# Substitutions in an antibody Fv against the exodeoxyribonuclease 7 small subunit

The target was the exodeoxyribonuclease 7 small subunit from Dethiosulfovibrio.

Target sequence: MRFSEKMTLLEEIVHKLETEKLPLEDSLELFERGISLVSEAKGFLSEAEQRISMVTDKGQEPVILEGVTEDGGR

Starting Fv, numbered sequentially along each chain: VH: QVQLQESGPGLVAPSQSLSITCTVSGFSLTSYDVNWVRQPPGKGLEWLGMIRKDGSTYYNSALKSRLSISKDNSKSQVFLKMNSLHTDDTARYYCARIEDGDLLYWGQGTTVTVSS VL: DIVLTQSPASLSASVGETVTITCRASGNIYGWLAWYQQKQGKSPQLLVYYSRFLEDGVPSRFSGSGSGTQYSLKINSLQPDDFGSYYCQHQSRRSGTFGGGTKLEIK

Structure prediction before any mutation:
């Protein structure tokens, strides 16, 4: 699953949990799926940070995409 | 490379027990869930059950009384046991790994024939 | 327990045609539906996950759609390689279930 698809899925899960009247078991299923997606997304970002840090350690100034970058970074 | 391979007895008599081993490579059983699926000749796929990475198990409710799934994380093996076999249990048996909630990686399956 | 009703059970079509296979769930599955292709003598292969995302390497002529209890797989411009059986599947963290399957025959 691509990172962008994980983010899309997370947004949809959050939307359902916030706006729909779900049975408890369905809410727990969606929440567990959301937690798994967050964990995988964090793993992806951690690998990207390690690659950026390797470039920086070799004396290059990376264009770092922080959590506050031009698009959705906050 | 992720791989799963099933190994089973081939031919088993009715009323006996079936044991199938799924040997995995390229991933740890402590990190991924594994599912069992069967397919009778000329028929559709039937989900049998799963063992989650934490060792918890879940079964097809119609078969639960006859099924047992276990694993040995250190040997990279998952085990399916089915008791009280009928001729209707003749099928190709697959193990498959979950990826993002779906069965992405499948073994080749092993055929089990239940016959006198 | 969720039951998936897949239709049609079999389908014949010519190369170049467009076909649609449907899957109805007995209850809301919130888009958690996958489509698998199985060619004779082979293991099933994932085509579509979360009702609409294509697995890597799947041609873009395949598409999935649906929500709630109603889901579809569409195959545009059928190719000879597309014949085989197709299954919808709902996987939860505690259970799984497959539709009855659709056998697609190319004329």
């Amino acid at each position: 699953m691509r990172f962008s698809e994980k983010m899309t899925l997370l947004e949809e899960i959050v939307h359902k949990l916030e706006t729909e009247k779900l049975p408890l078991e369905d809410s727990l299923e969606l929440f567990e799926r959301g937690i798994s997606l967050v964990s995988e997304a964090k793993g992806f970002l951690s690998e990207a940070e390690q690659r950026i840090s390797m470039v920086t350690d070799k004396g290059q100034e990376p264009v770092i995409l922080e959590g506050v970058t031009e698009d959705g970074g906050r | 490379q992720v791989q799963l391979q099933e190994s089973g007895p081939g031919l088993v008599a009715p009323s006996q027990s079936l044991s199938i081993t799924c040997t995995v490579s390229g991933f740890s059983l402590t990190s991924y869930d594994v599912n069992w699926v069967r397919q009778p000749p000329g028929k559709g796929l039937e989900w049998l059950g799963m063992i989650r990475k934490d060792g918890s198990t879940y079964y097809n409710s119609a078969l639960k009384s006859r099924l047992s799934i276990s694993k040995d994380n250190s040997k990279s093996q998952v085990f399916l046991k089915m008791n009280s076999l009928h001729t209707d249990d003749t099928a190709r048996y697959y193990c498959a790994r979950i990826e993002d909630g779906d069965l992405l990686y499948w073994g080749q399956g092993t055929t089990v024939t239940v016959s006198s | 327990d969720i039951v998936l009703t897949q239709s049609p059970a079999s389908l014949s079509a010519s190369v170049g045609e467009t076909v649609t296979i449907t899957c109805r769930a007995s209850g809301n599955i919130y888009g958690w539906l996958a489509w698998y292709q199985q060619k004779q003598g082979k293991s099933p292969q994932l085509l579509v996950y979360y009702s609409r995302f294509l697995e890597d390497g799947v041609p873009s002529r395949f598409s999935g759609s649906g929500s709630g209890t109603q889901y579809s797989l569409k195959i545009n411009s059928l190719q000879p390689d597309d014949f085989g059986s197709y299954y919808c599947q709902h996987q939860s963290r505690r259970s799984g279930t497959f539709g009855g399957g659709t056998k697609l025959e190319i004329k």

All structures and binding outcomes described here were computational predictions from a model, not experimental measurements.

Variant 1. Light-chain p.Tyr49Arg and p.Ser92Arg made the Fv more likely to bind, by the model. In CDR-L3, Ser92 had only grazed the target, whereas Arg92 formed a salt bridge with target Asp26 and lay against Glu29. Framework residue 49 still packed on target Met1, but its contact with Glu5 vanished, as did light-chain Tyr50's hydrogen bond to target Lys16. A positive charge at an acidic patch plausibly helped, although neither substitution was tested alone. Both were carried forward.

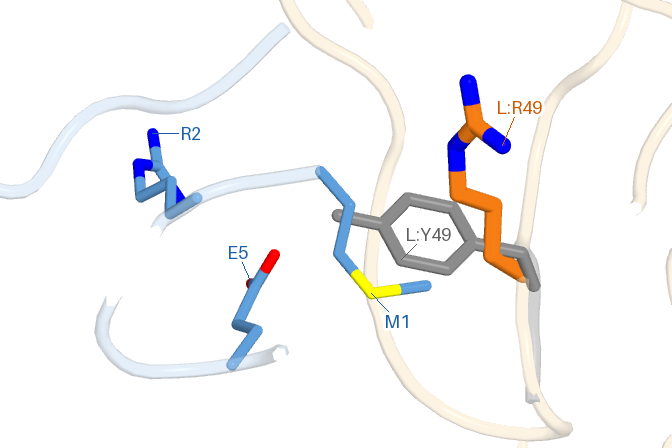
Light-chain p.Tyr49Arg near target Met1, Arg2 and Glu5, with the old side chain gray, the new one orange and target residues blue. Each close-up shows one of several predicted models, with close polar atoms joined by dashes; the description keeps to bonds found in a majority of the models.

Variant 2. With light-chain p.Trp32Phe, the model judged binding more likely than for the running best. The CDR-L1 tryptophan had rested on target Leu9, Ile13 and Arg33; phenylalanine kept these contacts and added Leu30. The smaller, wholly nonpolar ring probably fitted this largely hydrophobic surface better. This became the running best.

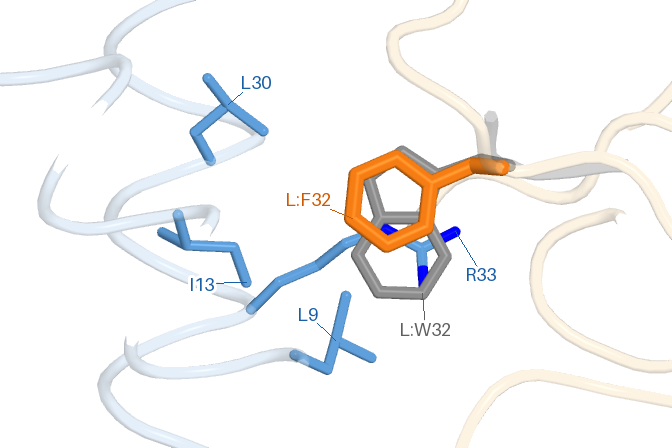
Light-chain p.Trp32Phe with target Leu9, Ile13, Leu30 and Arg33.

Variant 3. Light-chain p.Tyr50Arg and p.Arg92Leu lowered the modelled likelihood of binding. In CDR-L2, Arg50 still touched target Leu9, but lost the tyrosine's hydrogen bond to Glu12 and brought a positive charge close to Arg33. Leu92 could not keep the salt bridges that Arg92 then made with target Glu25 and Asp26, although light-chain Arg93 moved from Glu32 to Asp26. Repulsion and lost pairing may both have contributed, and the pair was dropped.

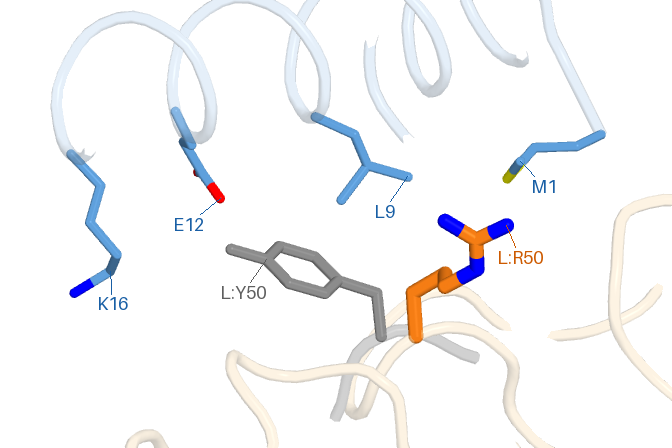
Light-chain p.Tyr50Arg with target Met1, Leu9, Glu12 and Lys16.

Variant 4. Heavy-chain p.Asp100Gly and p.Gly101Asn, with light-chain p.Tyr50Phe, left the Fv less likely to bind, by the model. In CDR-H3, Asp100 had formed a salt bridge with target Lys6 and a hydrogen bond to the Met1 backbone; glycine made neither. Phe50 packed more widely but lacked the hydroxyl that had bonded to target Glu12. These polar losses seemingly outweighed Asn101's new hydrogen bond to target Arg33. None was kept.

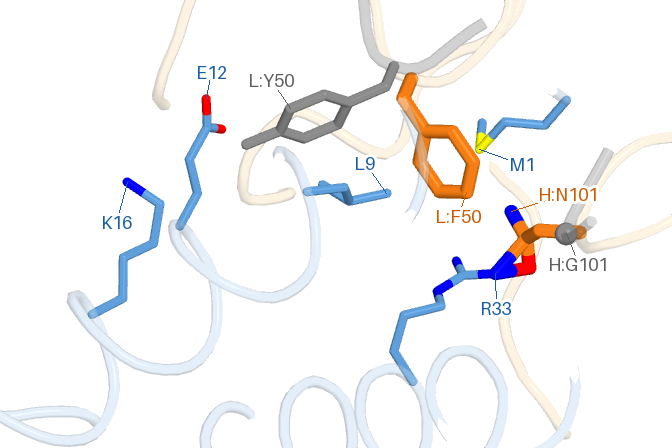
Light-chain p.Tyr50Phe and heavy-chain p.Gly101Asn with target Met1, Leu9, Glu12, Lys16 and Arg33.

Variant 5. Light-chain p.Arg49Pro was less likely to bind in the model and was discarded. Proline packed on target Met1 as arginine had, and contacts were even gained elsewhere, including a salt bridge from heavy-chain Arg52 to target Glu32. The contacts therefore did not explain the result. Proline may have strained the framework just before CDR-L2.

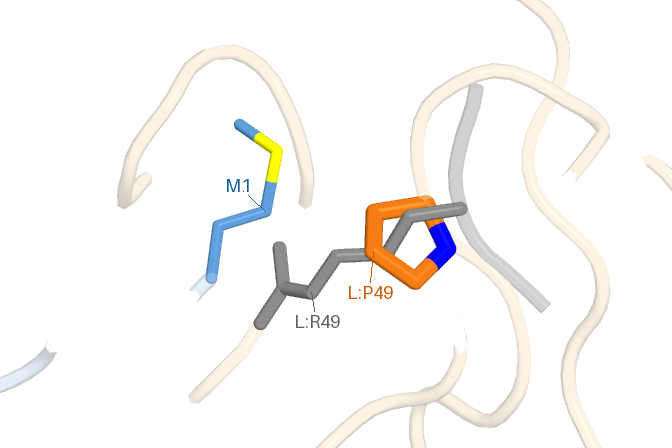
Light-chain p.Arg49Pro beside target Met1.

Variant 6. Heavy-chain p.Gly101Ser with light-chain p.Arg52Lys and p.Arg92Tyr was about as likely to bind as the running best, by the model. Ser101 only brushed target Arg33, like the glycine, and Lys52 preserved the salt bridge to Glu12. Tyr92 replaced salt bridges with a hydrogen bond to target Asp26, while light-chain Arg93 again left Glu32 for Asp26. Position 92 thus seemed able to do without a charge in this setting. The running best stood.

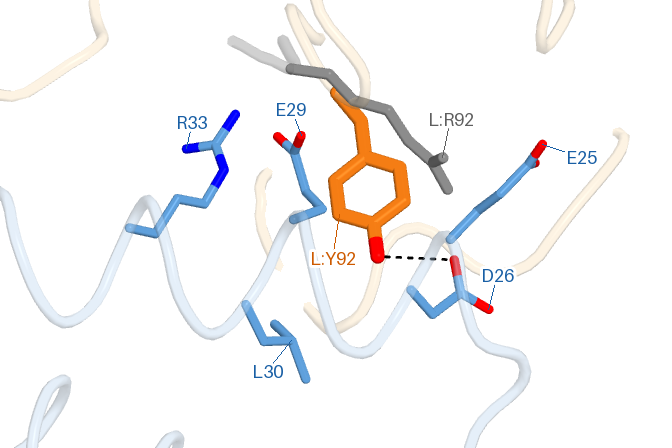
Light-chain p.Arg92Tyr with target Glu25, Asp26, Glu29, Leu30 and Arg33.

Variant 7. Heavy-chain p.Asp100Arg and light-chain p.Phe53Asp made binding far less likely, by the model, and were rejected. No reliable complex was predicted, so only the old contacts offered clues. Asp100 had paired with target Lys6, and Phe53, in CDR-L2, had lain against Glu5 and Thr8. In that arrangement, each new side chain would have faced a like charge, a possible cause of the decline.

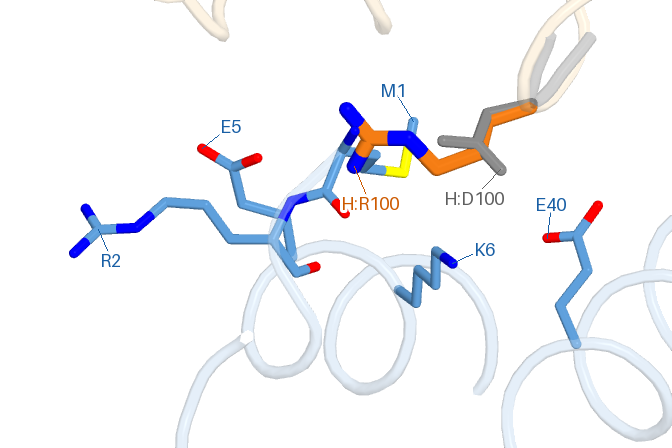
Heavy-chain p.Asp100Arg, laid onto the earlier design's pose, with target Met1, Arg2, Glu5, Lys6 and Glu40.

Variant 8. Combining heavy-chain p.Asp100Met with light-chain p.Phe53Arg and p.Asp56Trp sharply reduced the modelled likelihood of binding. The model could not place this Fv with confidence. Methionine could not supply Asp100's salt bridge to target Lys6, and arginine removed the ring that had covered Glu5 and Thr8, while Asp56 had no stable contact to lose. The variant could not separate these effects and was set aside.

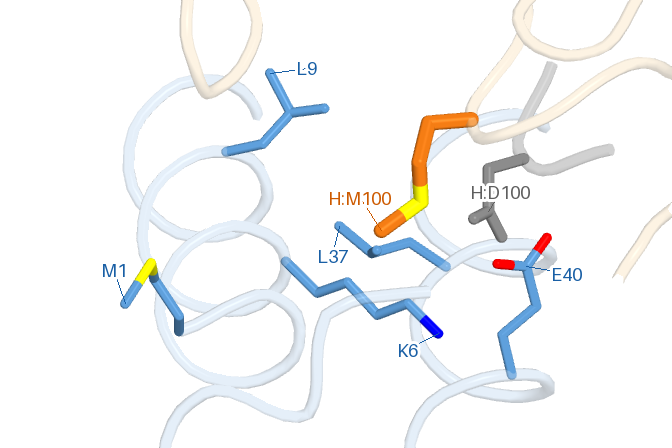
Heavy-chain p.Asp100Met with target Met1, Lys6, Leu9, Leu37 and Glu40.

Variant 9. Light-chain p.Phe53Arg alone was far less likely to bind, by the model, and was not retained. The binding arrangement again became uncertain, so this substitution could have accounted for the previous result by itself. Arginine might have seemed a natural partner for target Glu5, but phenylalanine's flat, nonpolar packing against Glu5 and Thr8 apparently mattered more than any possible charge pairing.

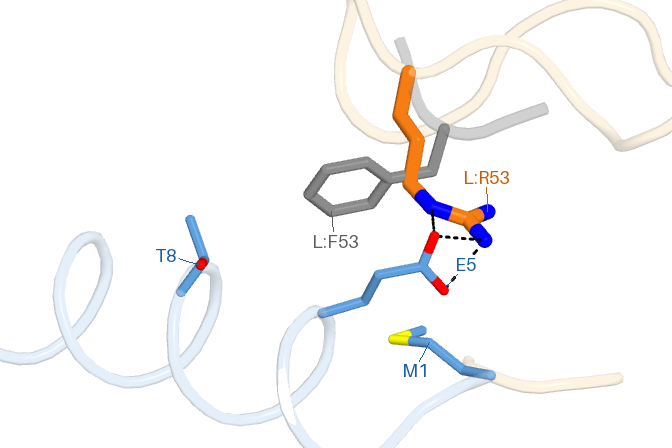
Light-chain p.Phe53Arg with target Met1, Glu5 and Thr8.

Variant 10. For light-chain p.Phe32Trp, p.Arg49Leu and p.Asp56Glu together, the model found binding less likely. The restored tryptophan touched target Ile13, Glu29, Leu30 and Arg33 but no longer Leu9. Leu49 kept the packing on target Met1, and Glu56 merely skimmed Arg74. Variant 2 made the larger ring a reasonable suspect, though the other substitutions may have contributed. The running best was unchanged.

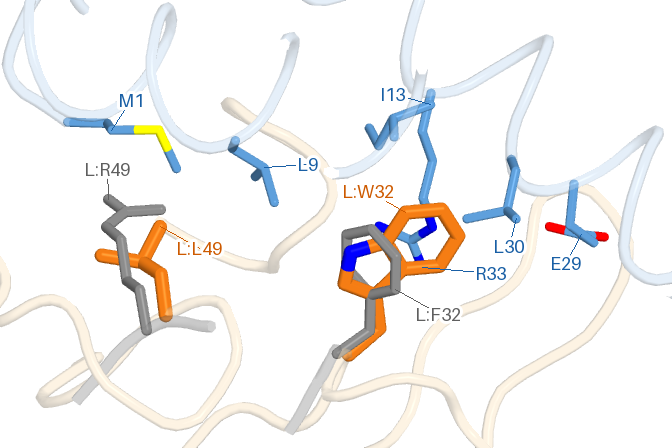
Light-chain p.Phe32Trp and p.Arg49Leu with target Met1, Leu9, Ile13, Glu29, Leu30 and Arg33.

Variant 11. Light-chain p.Phe32Gln and p.Arg49Lys also gave an Fv less likely to bind, by the model. Glutamine gave up the ring's packing on target Leu9, Ile13, Leu30 and Arg33, making only glancing contact with Glu29 and Leu30. Lys49 scarcely reached target Met1 and Glu5. A polar, flexible side chain at 32 probably covered the hydrophobic patch poorly, but both positions lost packing. Neither substitution was kept.

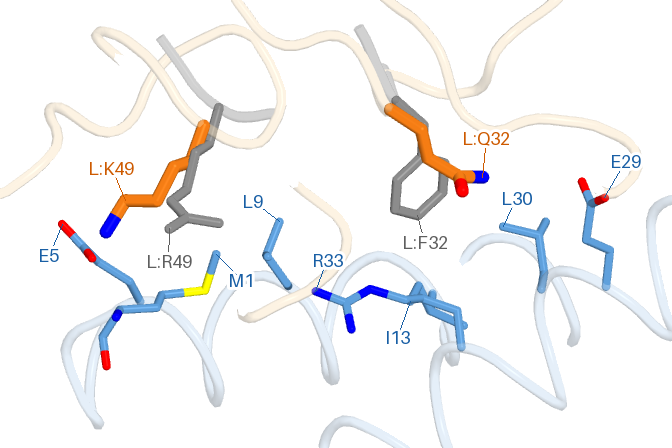
Light-chain p.Phe32Gln and p.Arg49Lys with target Met1, Glu5, Leu9, Ile13, Glu29, Leu30 and Arg33.

Variant 12. The model rated light-chain p.Tyr30Trp with p.Phe53Ile less likely to bind. In CDR-L1, Trp30 kept the tyrosine's packing on target Lys16, Leu22 and Asp26 and its hydrogen bond to Asp26, and also reached Glu20. Ile53 exchanged target Thr8 for Met1, while light-chain Phe32 slipped off Leu9. Poorer packing around Thr8 and Leu9 may have been the cost, and the pair was abandoned.

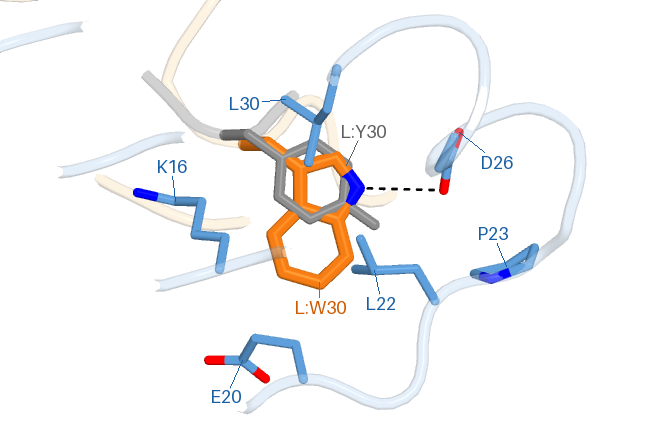
Light-chain p.Tyr30Trp with target Lys16, Glu20, Leu22, Pro23, Asp26 and Leu30.

Variant 13. Heavy-chain p.Asp100Trp with light-chain p.Phe53Arg and p.Arg92Asn was far less likely to bind, by the model, and yielded no trustworthy complex. The substitutions removed the charges that had paired with target Lys6, Glu25 and Asp26, along with the ring against Glu5 and Thr8. Because p.Phe53Arg had caused a large decline alone, little could be learned about the other two. All were discarded.

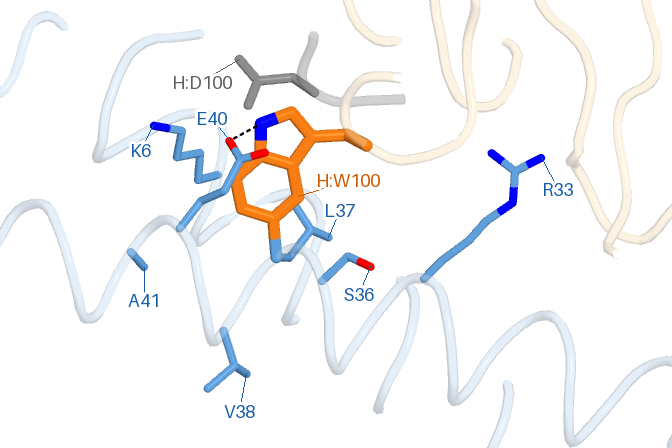
Heavy-chain p.Asp100Trp with target Lys6, Arg33, Ser36, Leu37, Val38, Glu40 and Ala41.

Variant 14. Light-chain p.Asp56Glu left the modelled likelihood of binding essentially unchanged. In the running best, this CDR-L2 aspartate had no persistent partner, and the longer glutamate only grazed target Arg2. Keeping the charge at a peripheral position apparently changed little, which also made this substitution an unlikely cause of the decline in variant 10. Asp56 stayed.

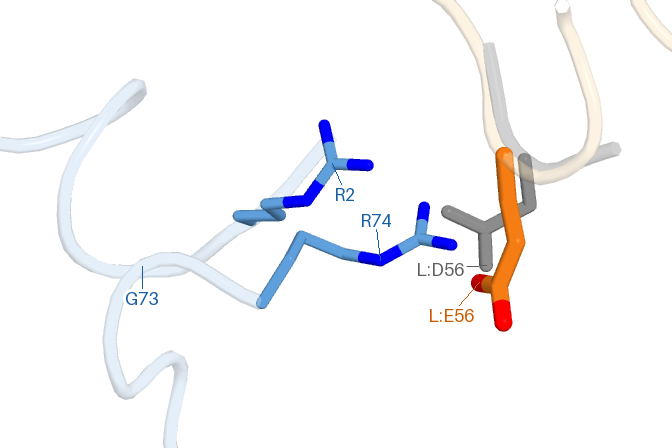
Light-chain p.Asp56Glu with target Arg2, Gly73 and Arg74.

Variant 15. Light-chain p.Phe32Tyr, p.Arg52Tyr and p.Phe53Tyr made binding less likely, by the model. Tyr32 lost contact with target Leu9, Tyr52 gave up the salt bridge to Glu12, and Tyr53 shifted from Thr8 to Leu9 while staying on Glu5. The added hydroxyls found no hydrogen-bond partners on the target to offset these changes. Blame could not be apportioned, and none was carried forward.

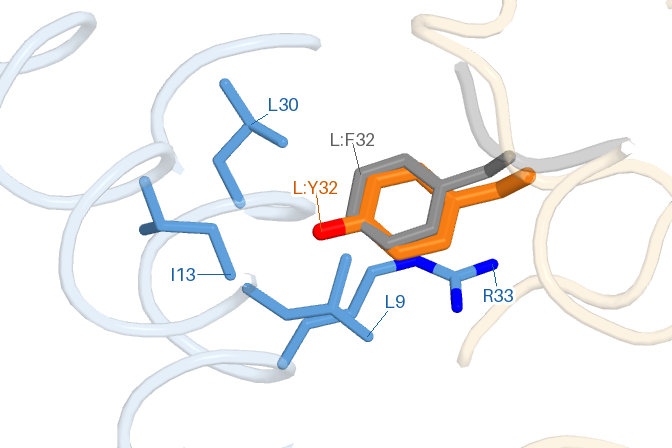
Light-chain p.Phe32Tyr with target Leu9, Ile13, Leu30 and Arg33.

Variant 16. Heavy-chain p.Glu99Gln with light-chain p.Tyr30Arg and p.Arg93Lys was more likely to bind, by the model. Arg30 preserved the packing on target Lys16, Leu22 and Asp26 and formed salt bridges with Glu20 and Asp26. Lys93 kept its backbone hydrogen bond to target Glu29, packed more broadly and bonded to Ser36. It lost the salt bridge to Glu32, which heavy-chain Arg52 now supplied. Residue 99 made no lasting contact before or after. Better charge matching was a plausible reason, though no substitution was isolated. This became the running best.

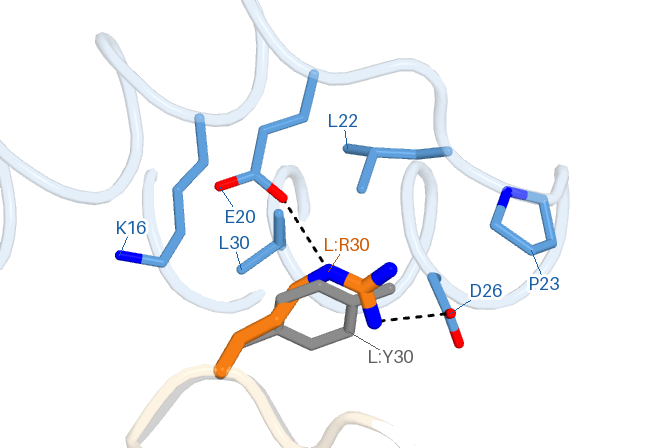
Light-chain p.Tyr30Arg with target Lys16, Glu20, Leu22, Pro23, Asp26 and Leu30.

Variant 17. After heavy-chain p.Gly101Asp, the Fv was about as likely to bind as before, by the model. Glycine had made no consistent contact, whereas aspartate packed against target Arg33 and formed a salt bridge with it. The contacts did not explain the lack of gain; perhaps stripping water from the charges offset their attraction. Gly101 was retained.

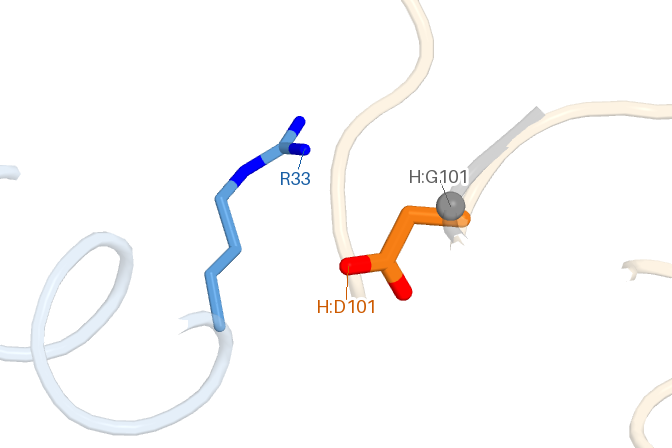
Heavy-chain p.Gly101Asp beside target Arg33.

The best design overall was variant 16, carrying heavy-chain p.Glu99Gln and light-chain p.Tyr30Arg, p.Trp32Phe, p.Tyr49Arg, p.Ser92Arg and p.Arg93Lys. By the model it was far more likely to bind than the starting Fv, although its interface was predicted with only moderate confidence.

Final sequence: VH: QVQLQESGPGLVAPSQSLSITCTVSGFSLTSYDVNWVRQPPGKGLEWLGMIRKDGSTYYNSALKSRLSISKDNSKSQVFLKMNSLHTDDTARYYCARIQDGDLLYWGQGTTVTVSS VL: DIVLTQSPASLSASVGETVTITCRASGNIRGFLAWYQQKQGKSPQLLVRYSRFLEDGVPSRFSGSGSGTQYSLKINSLQPDDFGSYYCQHQRKRSGTFGGGTKLEIK

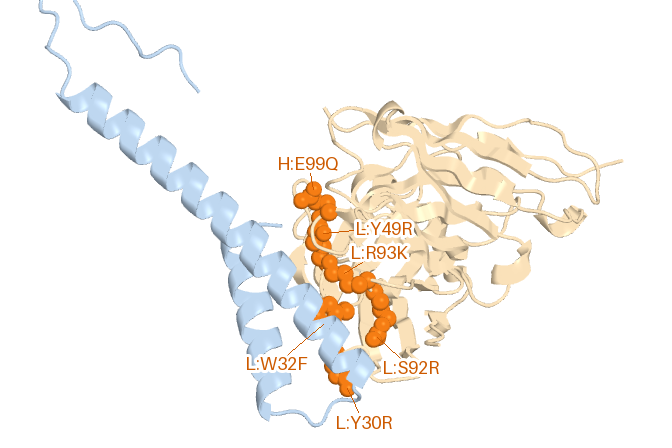
The whole final complex, with the target pale blue, the binder pale orange and the side chains that differ from the start as orange spheres.

The predictions favored an interface carried mostly by the light chain, with nonpolar rings surrounded by matched charges. The clearest preferences were for light-chain Phe32, over target Leu9, Ile13, Leu30 and Arg33, and light-chain Phe53, against target Glu5 and Thr8. The target's acidic Glu20, Asp26, Glu29 and Glu32 suited long, basic side chains, supplied by light-chain Arg30, Arg92, Lys93 and Arg94 and heavy-chain Arg52. Target Glu12 was served by the hydroxyl of light-chain Tyr50 and a positive charge at light-chain 52, and target Lys6 by heavy-chain Asp100. These polar preferences were less certain, since they came from combined substitutions or from contacts alone.

The predictions argued against charge at light-chain 53, proline at light-chain 49 and larger or more polar residues at light-chain 32. More tentatively, they disfavored a positive charge at light-chain 50, near target Arg33, and the loss of heavy-chain Asp100. They favored preserving the ring packing first and then pairing charges around it, bearing in mind that an extra salt bridge did not always make binding more likely.